Side-chain substitutions in a minibinder against a Desulfocapsaceae globin

The target was a globin from Desulfocapsaceae, possibly a single domain of the protein.

Target sequence: MERKTGYGKDVFNMLGGVEGVRALANCFYDIMDDIPEARKIRDMHPKNLGPTRENLTLFLCGWLGGPSLYKDKYGSINLTNHHALLPINVAEKEMWLTCMKRALEQQPIENDLKIFLLERFRMPAEKICAWCQKQLLQIAHCESRPPS

Starting minibinder sequence: MSEEEEYLQKKLEALQIVKRFFNDMKDDLGPETLEFMLAILKLIRRQVKKAGSSKNPLRRKILREIRRLRRKLIKEYDKVYGPFDAKKVPNYFQ

All structures, and every call on whether binding rose, fell or held, came from computation rather than measurement.

The first variant, E3D+K10I+I44V, lowered computed binding relative to the parent (the best design so far, here the starting one), which was kept. In the binder's first helix, D3 and I10 still met target P147 and H141. In the second, V44 hardly reached target I139, which isoleucine had rested against, and binder V80 lost target K47. The shorter valine may have loosened a hydrophobic contact, though it was not tested alone.

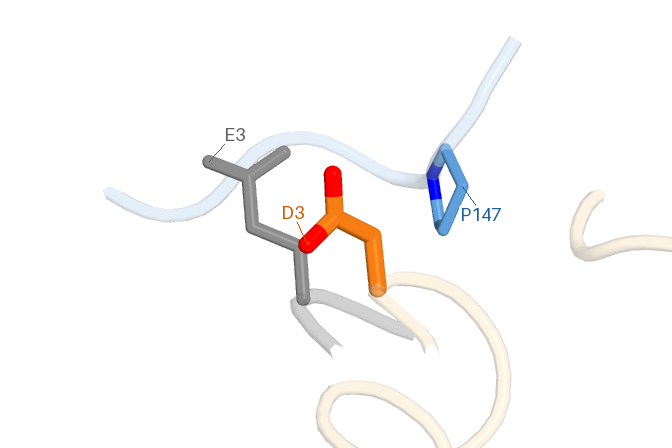
E3D beside target P147, with the old side chain in gray, the new one in orange and target residues in blue. In every panel, a dashed line is a polar contact in that particular model; the text follows the consensus of the predictions, so the two can differ.

With E4W+Y7M+D28I, predicted affinity decreased sharply, and the complex could not be modelled reliably. In the parent's first helix, E4 and Y7 lay against the target's tail around P147, while loop residue D28 only grazed target M44, P46 and N55. Replacing exposed acids with hydrophobic groups could have been costly, as could losing the tyrosine ring. The parent stayed.

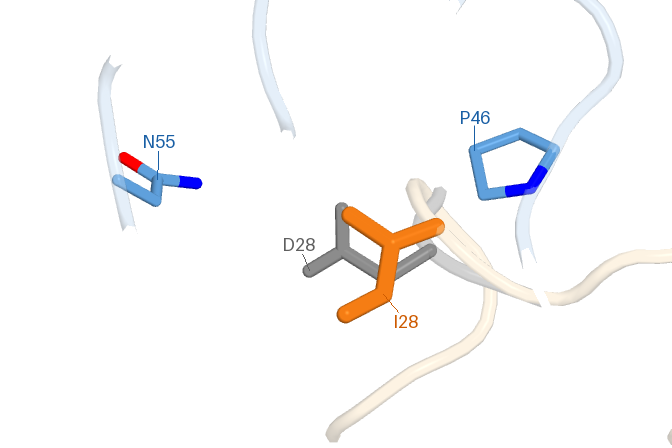
D28I near target P46 and N55, with the variant laid onto the parent's pose.

L29F+F36L was predicted to be strongly deleterious and was dropped, having given no dependable binding mode. Binder F36, in the second helix, had sat against target L85, L86, P87 and L136, a hydrophobic patch that leucine may cover less well. Loop residue L29 had only brushed target M44, H45 and P46, but a rigid ring there might also have been awkward.

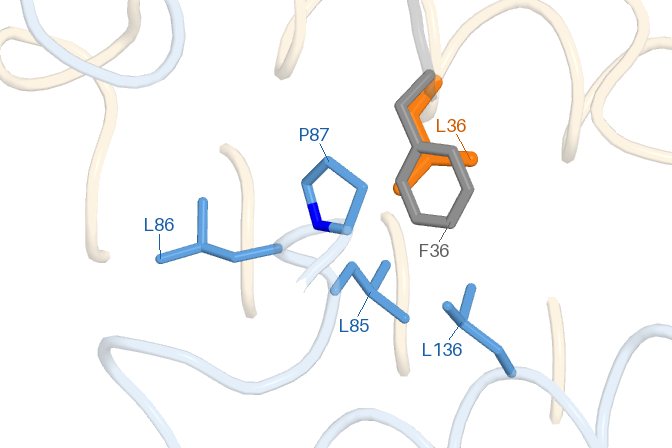
F36L with target L85, L86, P87 and L136.

Computed binding went far down with P31Y+E32W, so the parent remained. These residues began the binder's second helix, where P31 touched target D43, and E32 met target K40, D43 and M44 and made a backbone-to-backbone hydrogen bond with D43. The variant could not be placed with confidence. Proline suits the start of a helix, and two large rings may have crowded this close approach.

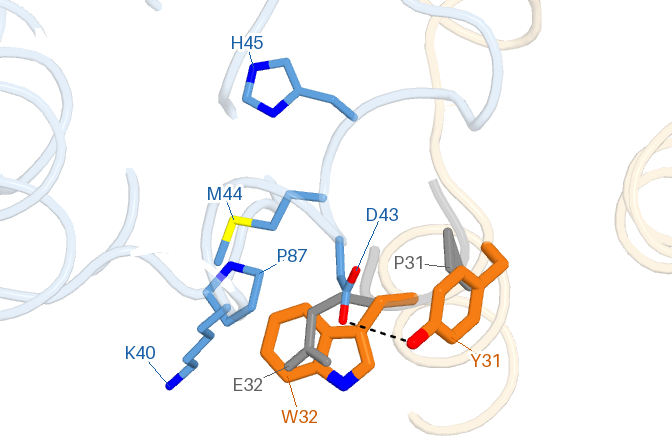
P31Y and E32W with target K40, D43, M44, H45 and P87.

F21T+L29V was computed to be highly unfavorable and was discarded. From the binder's first helix, F21 had covered target H83, A84, L85 and L86, where a helix runs into a loop. A small, polar threonine would probably leave that surface uncovered, although the variant yielded no trustworthy structure and the valine in the binder's loop could have contributed.

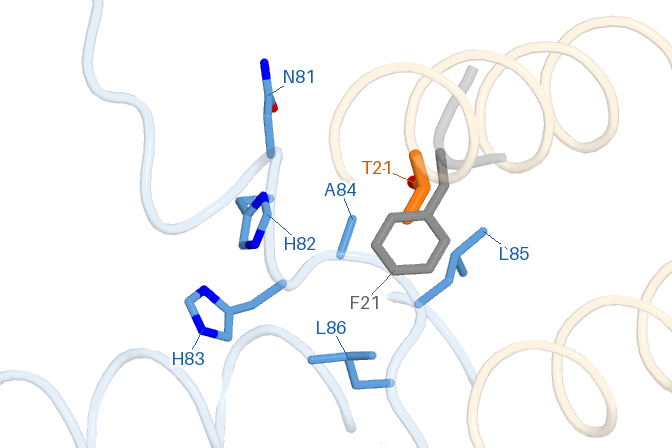
F21T with the target stretch from N81 to L86.

For A14S+F21L+I44M, predicted affinity fell steeply, and the parent was retained. No reliable complex emerged. Leucine kept binder position 21 hydrophobic but removed its ring, which suggested that greasiness alone might be insufficient. However, binder A14 and I44 had both contacted target I139, so a polar serine and a flexible methionine could also have disturbed the fit.

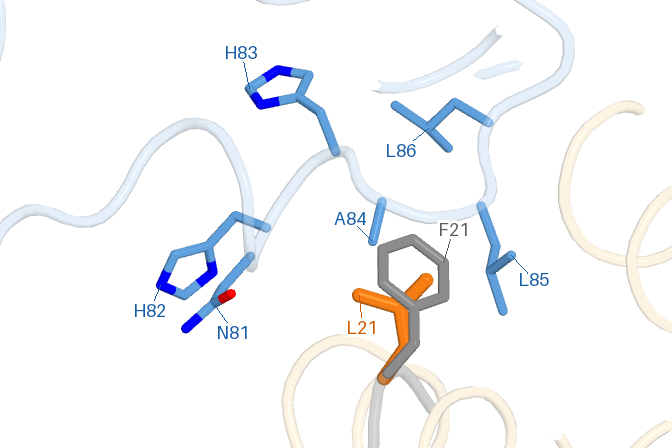
F21L with the target stretch from N81 to L86.

I17F+F21W+Y92L increased predicted affinity and became the new parent. Binder W21 stayed against target L85 and L86 and added hydrogen bonding to the backbone of target N81 and H82. Tryptophan offers both a broad ring and an NH donor, a plausible match for carbonyls exposed near a helix end. One turn away, binder F17 reached target A84 as well as L85. In the binder's tail, L92 gave up the tyrosine's contact with target P87, while F93 extended from target L136 to L137 and A140. The gain belonged to the set as a whole.

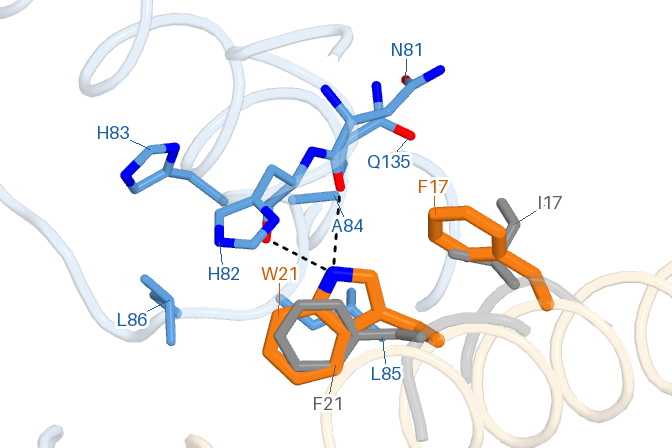
F21W and I17F with target N81 through L86 and Q135.

T33M+I44V sent computed binding down a long way and was not carried forward. Binder T33, early in the second helix, had hydrogen bonded to the backbone of target M44 while touching target L86. Methionine lacks the hydroxyl and needs more room, which may be why no convincing complex formed. I44V had also appeared in an earlier loss, so it remained a suspect.

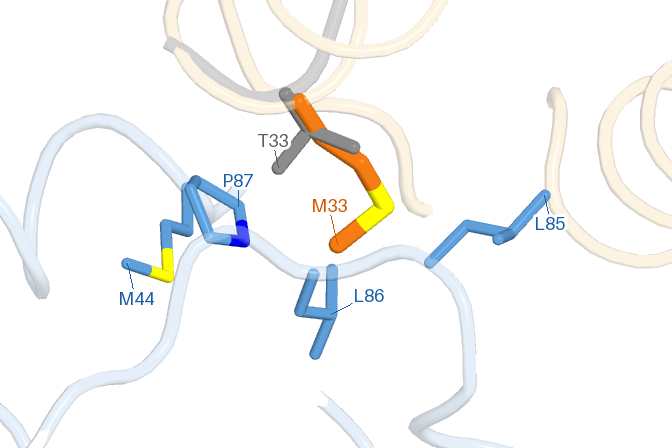
T33M near target M44, L85, L86 and P87, with the variant laid onto the parent's pose.

D28E+E32V+F93G was predicted to be deleterious, leaving the parent in place. The longer binder E28 gained a hydrogen bond to target H82, and V32 kept the backbone bond to target D43 while losing target K40. Glycine at binder position 93 gave up the ring's contacts with target L136, L137 and A140. That lost hydrophobic cover seemed the likeliest cost.

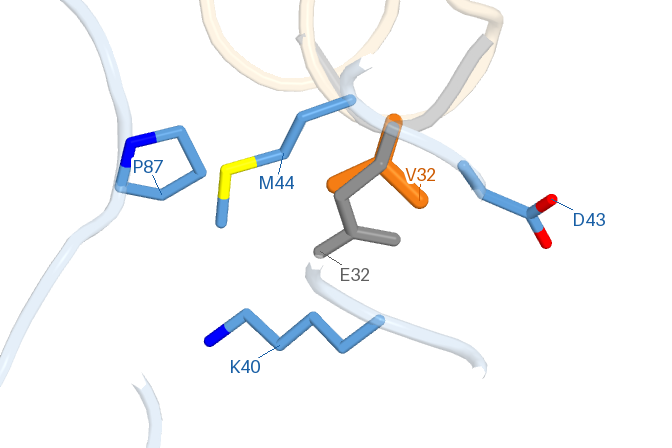
E32V with target K40, D43, M44 and P87.

Predicted affinity dropped greatly with E3A+Y81F, which was set aside. Binder E3 had touched target P147, and Y81, in the third helix, had hydrogen bonded to the backbone of target K47. Phenylalanine lacks tyrosine's hydroxyl, but with no credible model of the complex and a second substitution present, the drop could not be assigned to that bond.

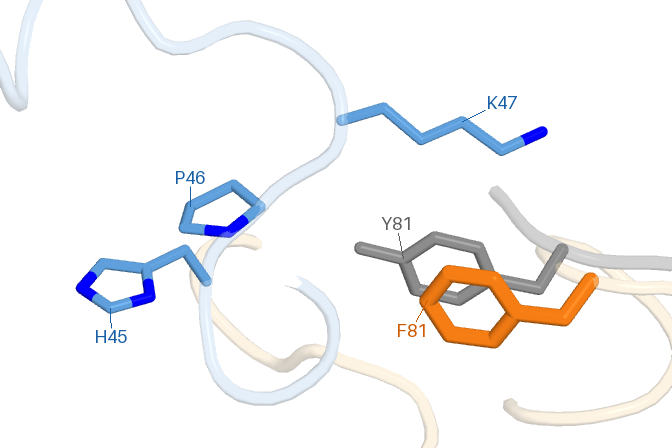
Y81F with target H45, P46 and K47.

E3D+Y81L+F93H was computed to be very unfavorable, and the parent stood. The binder's placement was too uncertain to read contacts from. Besides shortening the acid near target P147 and removing the tyrosine near target K47, the variant put a more polar ring against target L136, L137 and A140, which probably suited histidine less than phenylalanine.

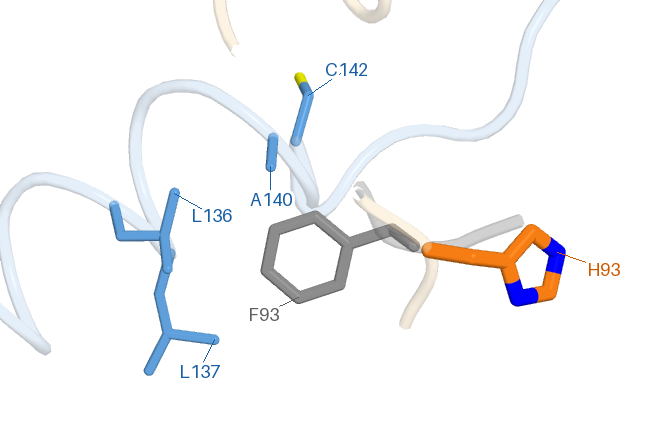
F93H with target L136, L137, A140 and C142.

With E32V+F36Y, computed binding went up by a large margin, and this variant became the parent. Binder V32 kept the backbone bond to target D43 and contact with D43 and M44, but left K40. Binder Y36 covered the same target L85, L86, P87 and L136 as phenylalanine had, with no new hydrogen bond seen. The contacts thus did little to explain the gain. Removing a negative charge beside target D43 may have helped, but E32V had also been in a losing combination, and neither substitution was tested alone.

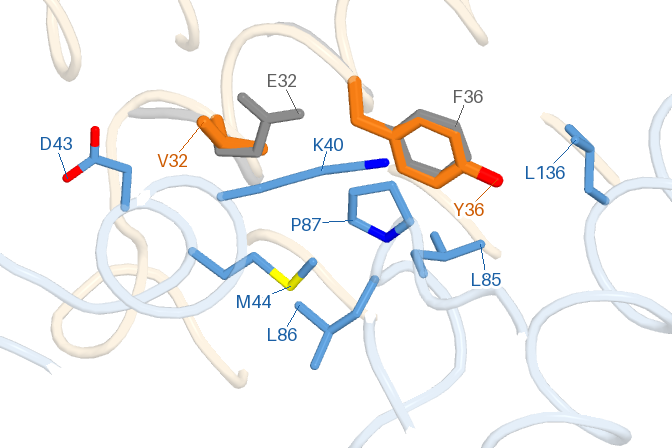
F36Y and E32V with target K40, D43, M44, L85, L86, P87 and L136.

K11Y+T33R was predicted to be severely deleterious and was not kept. Binder K11, in the first helix, had been hydrogen bonding to the backbone of target I139, whereas Y11 simply leaned on target H141. Binder R33 traded threonine's bond to target M44 for bonds to the backbone of target H82 and A84. Despite a few new contacts elsewhere, binder W21 lost its bond to target H82 and its contact with L86, and binder M25 lost H82 too. The long arginine apparently intruded on the tryptophan's site.

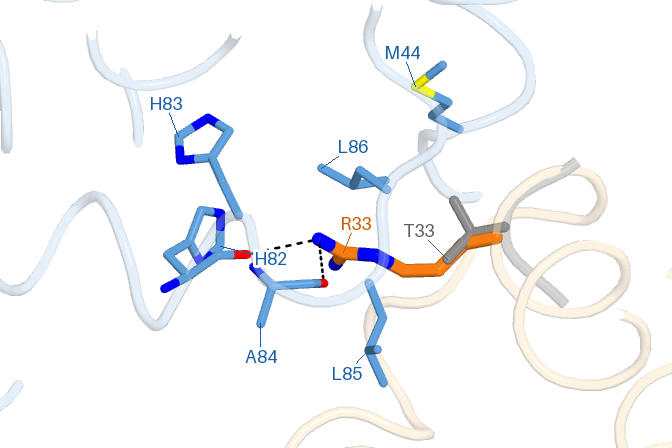
T33R with target M44 and H82 through L86.

Y7Q+Y36R decreased predicted affinity, so the parent was unchanged. Binder Q7 made no lasting contact where tyrosine had met target P146 and P147, and binder E3 also slipped off P147. Binder R36 hydrogen bonded to the backbone of target L85 and still touched P87, but no longer covered L85, L86 and L136. A charged, flexible chain was probably a poor exchange for a ring on that patch.

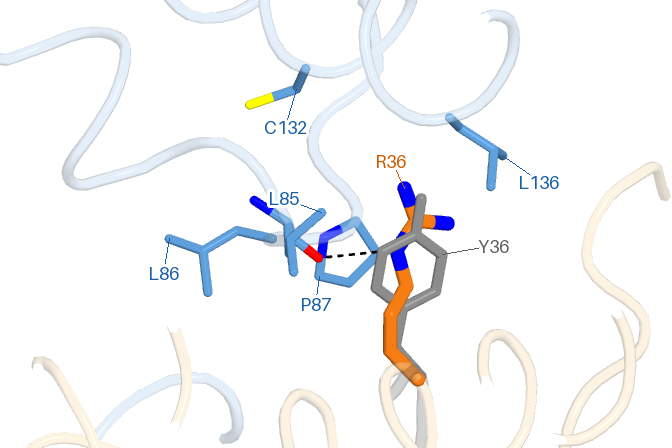
Y36R with target L85, L86, P87, C132 and L136.

E3P+F93G was computed to be unfavorable and was dropped. Binder P3 still met target P147, but G93 left target L136 and L137 and only skimmed A140, and binder V80 lost target K47. Both variants containing F93G had lower computed binding, consistent with a useful role for the ring in the binder's tail.

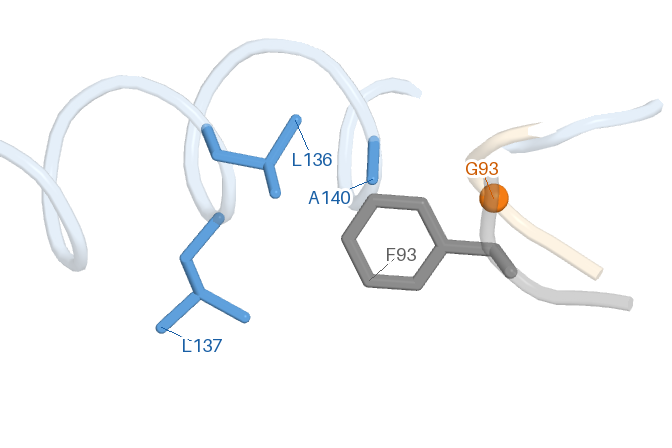
F93G with target L136, L137 and A140.

L29M+M37N was predicted to be beneficial and was adopted as the parent. Binder M29 remained at the fringe of target M44, H45 and P46, and binder Y7 lost target P146. In the second helix, binder M37 had made no consistent contact, whereas N37 hydrogen bonded to the backbone of target L85. A short amide suits an exposed loop backbone, making this the more apparent explanation, though the methionine could have contributed.

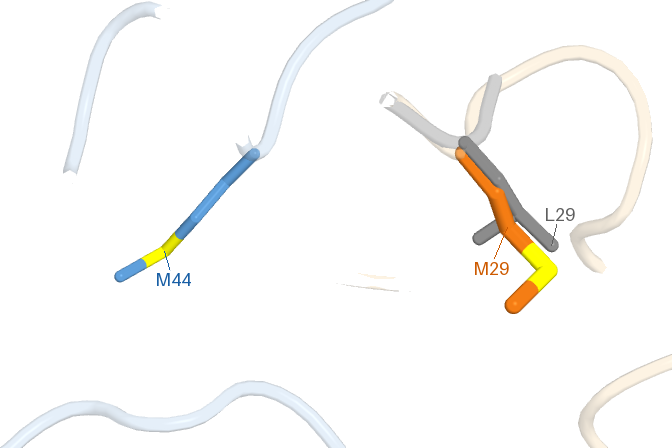
L29M beside target M44.

K10R+F93Y left computed binding about level, and the parent was kept. Binder R10 shifted from target H141 to C142, while Y93 held target L136 and A140 and exchanged L137 for H141. Binder Y7 regained target P146. Both substitutions preserved the character of the side chain, which probably made them easy to accommodate.

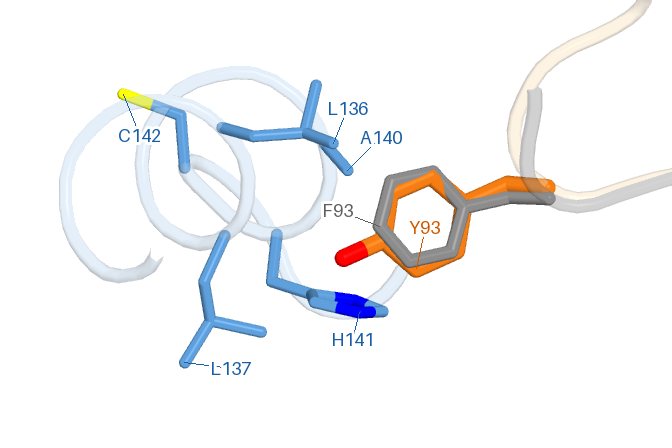
F93Y with target L136, L137, A140, H141 and C142.

Q47L+Y81D was predicted to be roughly neutral and did not replace the parent. In the second helix, binder L47 swapped glutamine's hydrogen bond to the backbone of target A140 for a nonpolar contact with that residue. Binder D81 and V80 both let go of target K47, while binder Y7 picked up target P146. Unless these effects offset each other, the K47 contact was dispensable, so the earlier failures involving Y81 may have had other causes.

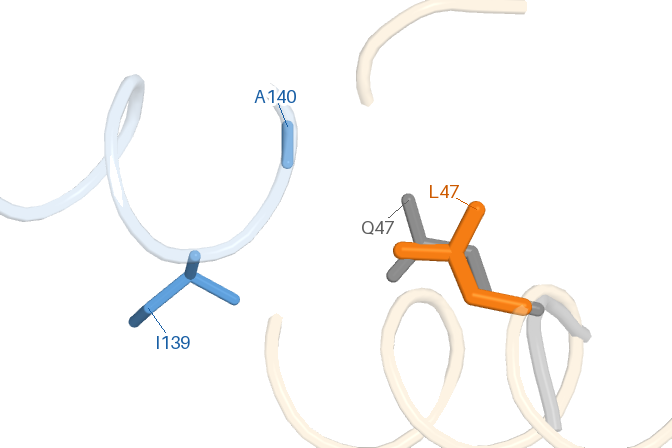
Q47L with target I139 and A140.

The best design overall carried I17F+F21W+L29M+E32V+F36Y+M37N+Y92L. Its predicted affinity was far above that of the starting design, and its interface was modelled with confidence.

Final minibinder sequence: MSEEEEYLQKKLEALQFVKRWFNDMKDDMGPVTLEYNLAILKLIRRQVKKAGSSKNPLRRKILREIRRLRRKLIKEYDKVYGPFDAKKVPNLFQ

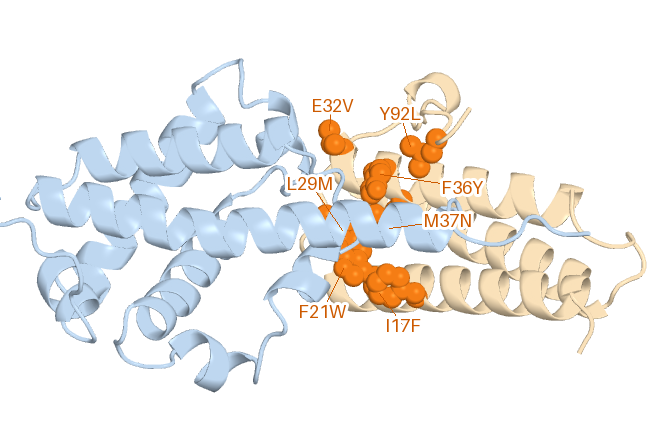
The whole final complex, with the target in pale blue, the binder in pale orange and side chains that differ from the start as orange spheres.

Since substitutions always came in groups, the lessons for single positions were inferences. The predictions favored aromatic cover around target A84 to P87 and L136, with phenylalanine at binder position 17, tryptophan at 21 and tyrosine at 36. They also favored hydrogen bonds to the target's backbone, from binder W21 to N81 and H82, T33 to M44, N37 to L85 and possibly K11 to I139. The start of the binder's second helix did best with compact residues, P31, V32 and T33, close to target D43 and M44. Along target L136 to A140, the preferred partners were binder A14, I44 and a phenylalanine or tyrosine at 93. Binder positions 10, 47 and 81 showed some latitude.

The predictions argued against removing the rings at binder positions 21, 36 and 93, adding great bulk at 31 to 33, or replacing I44. Variants that altered binder E3 or Y7, near the target's tail, also fared poorly, for less clear reasons. New hydrogen bonds accompanied computed gains when the hydrophobic cover stayed intact, and did not rescue variants that gave it up.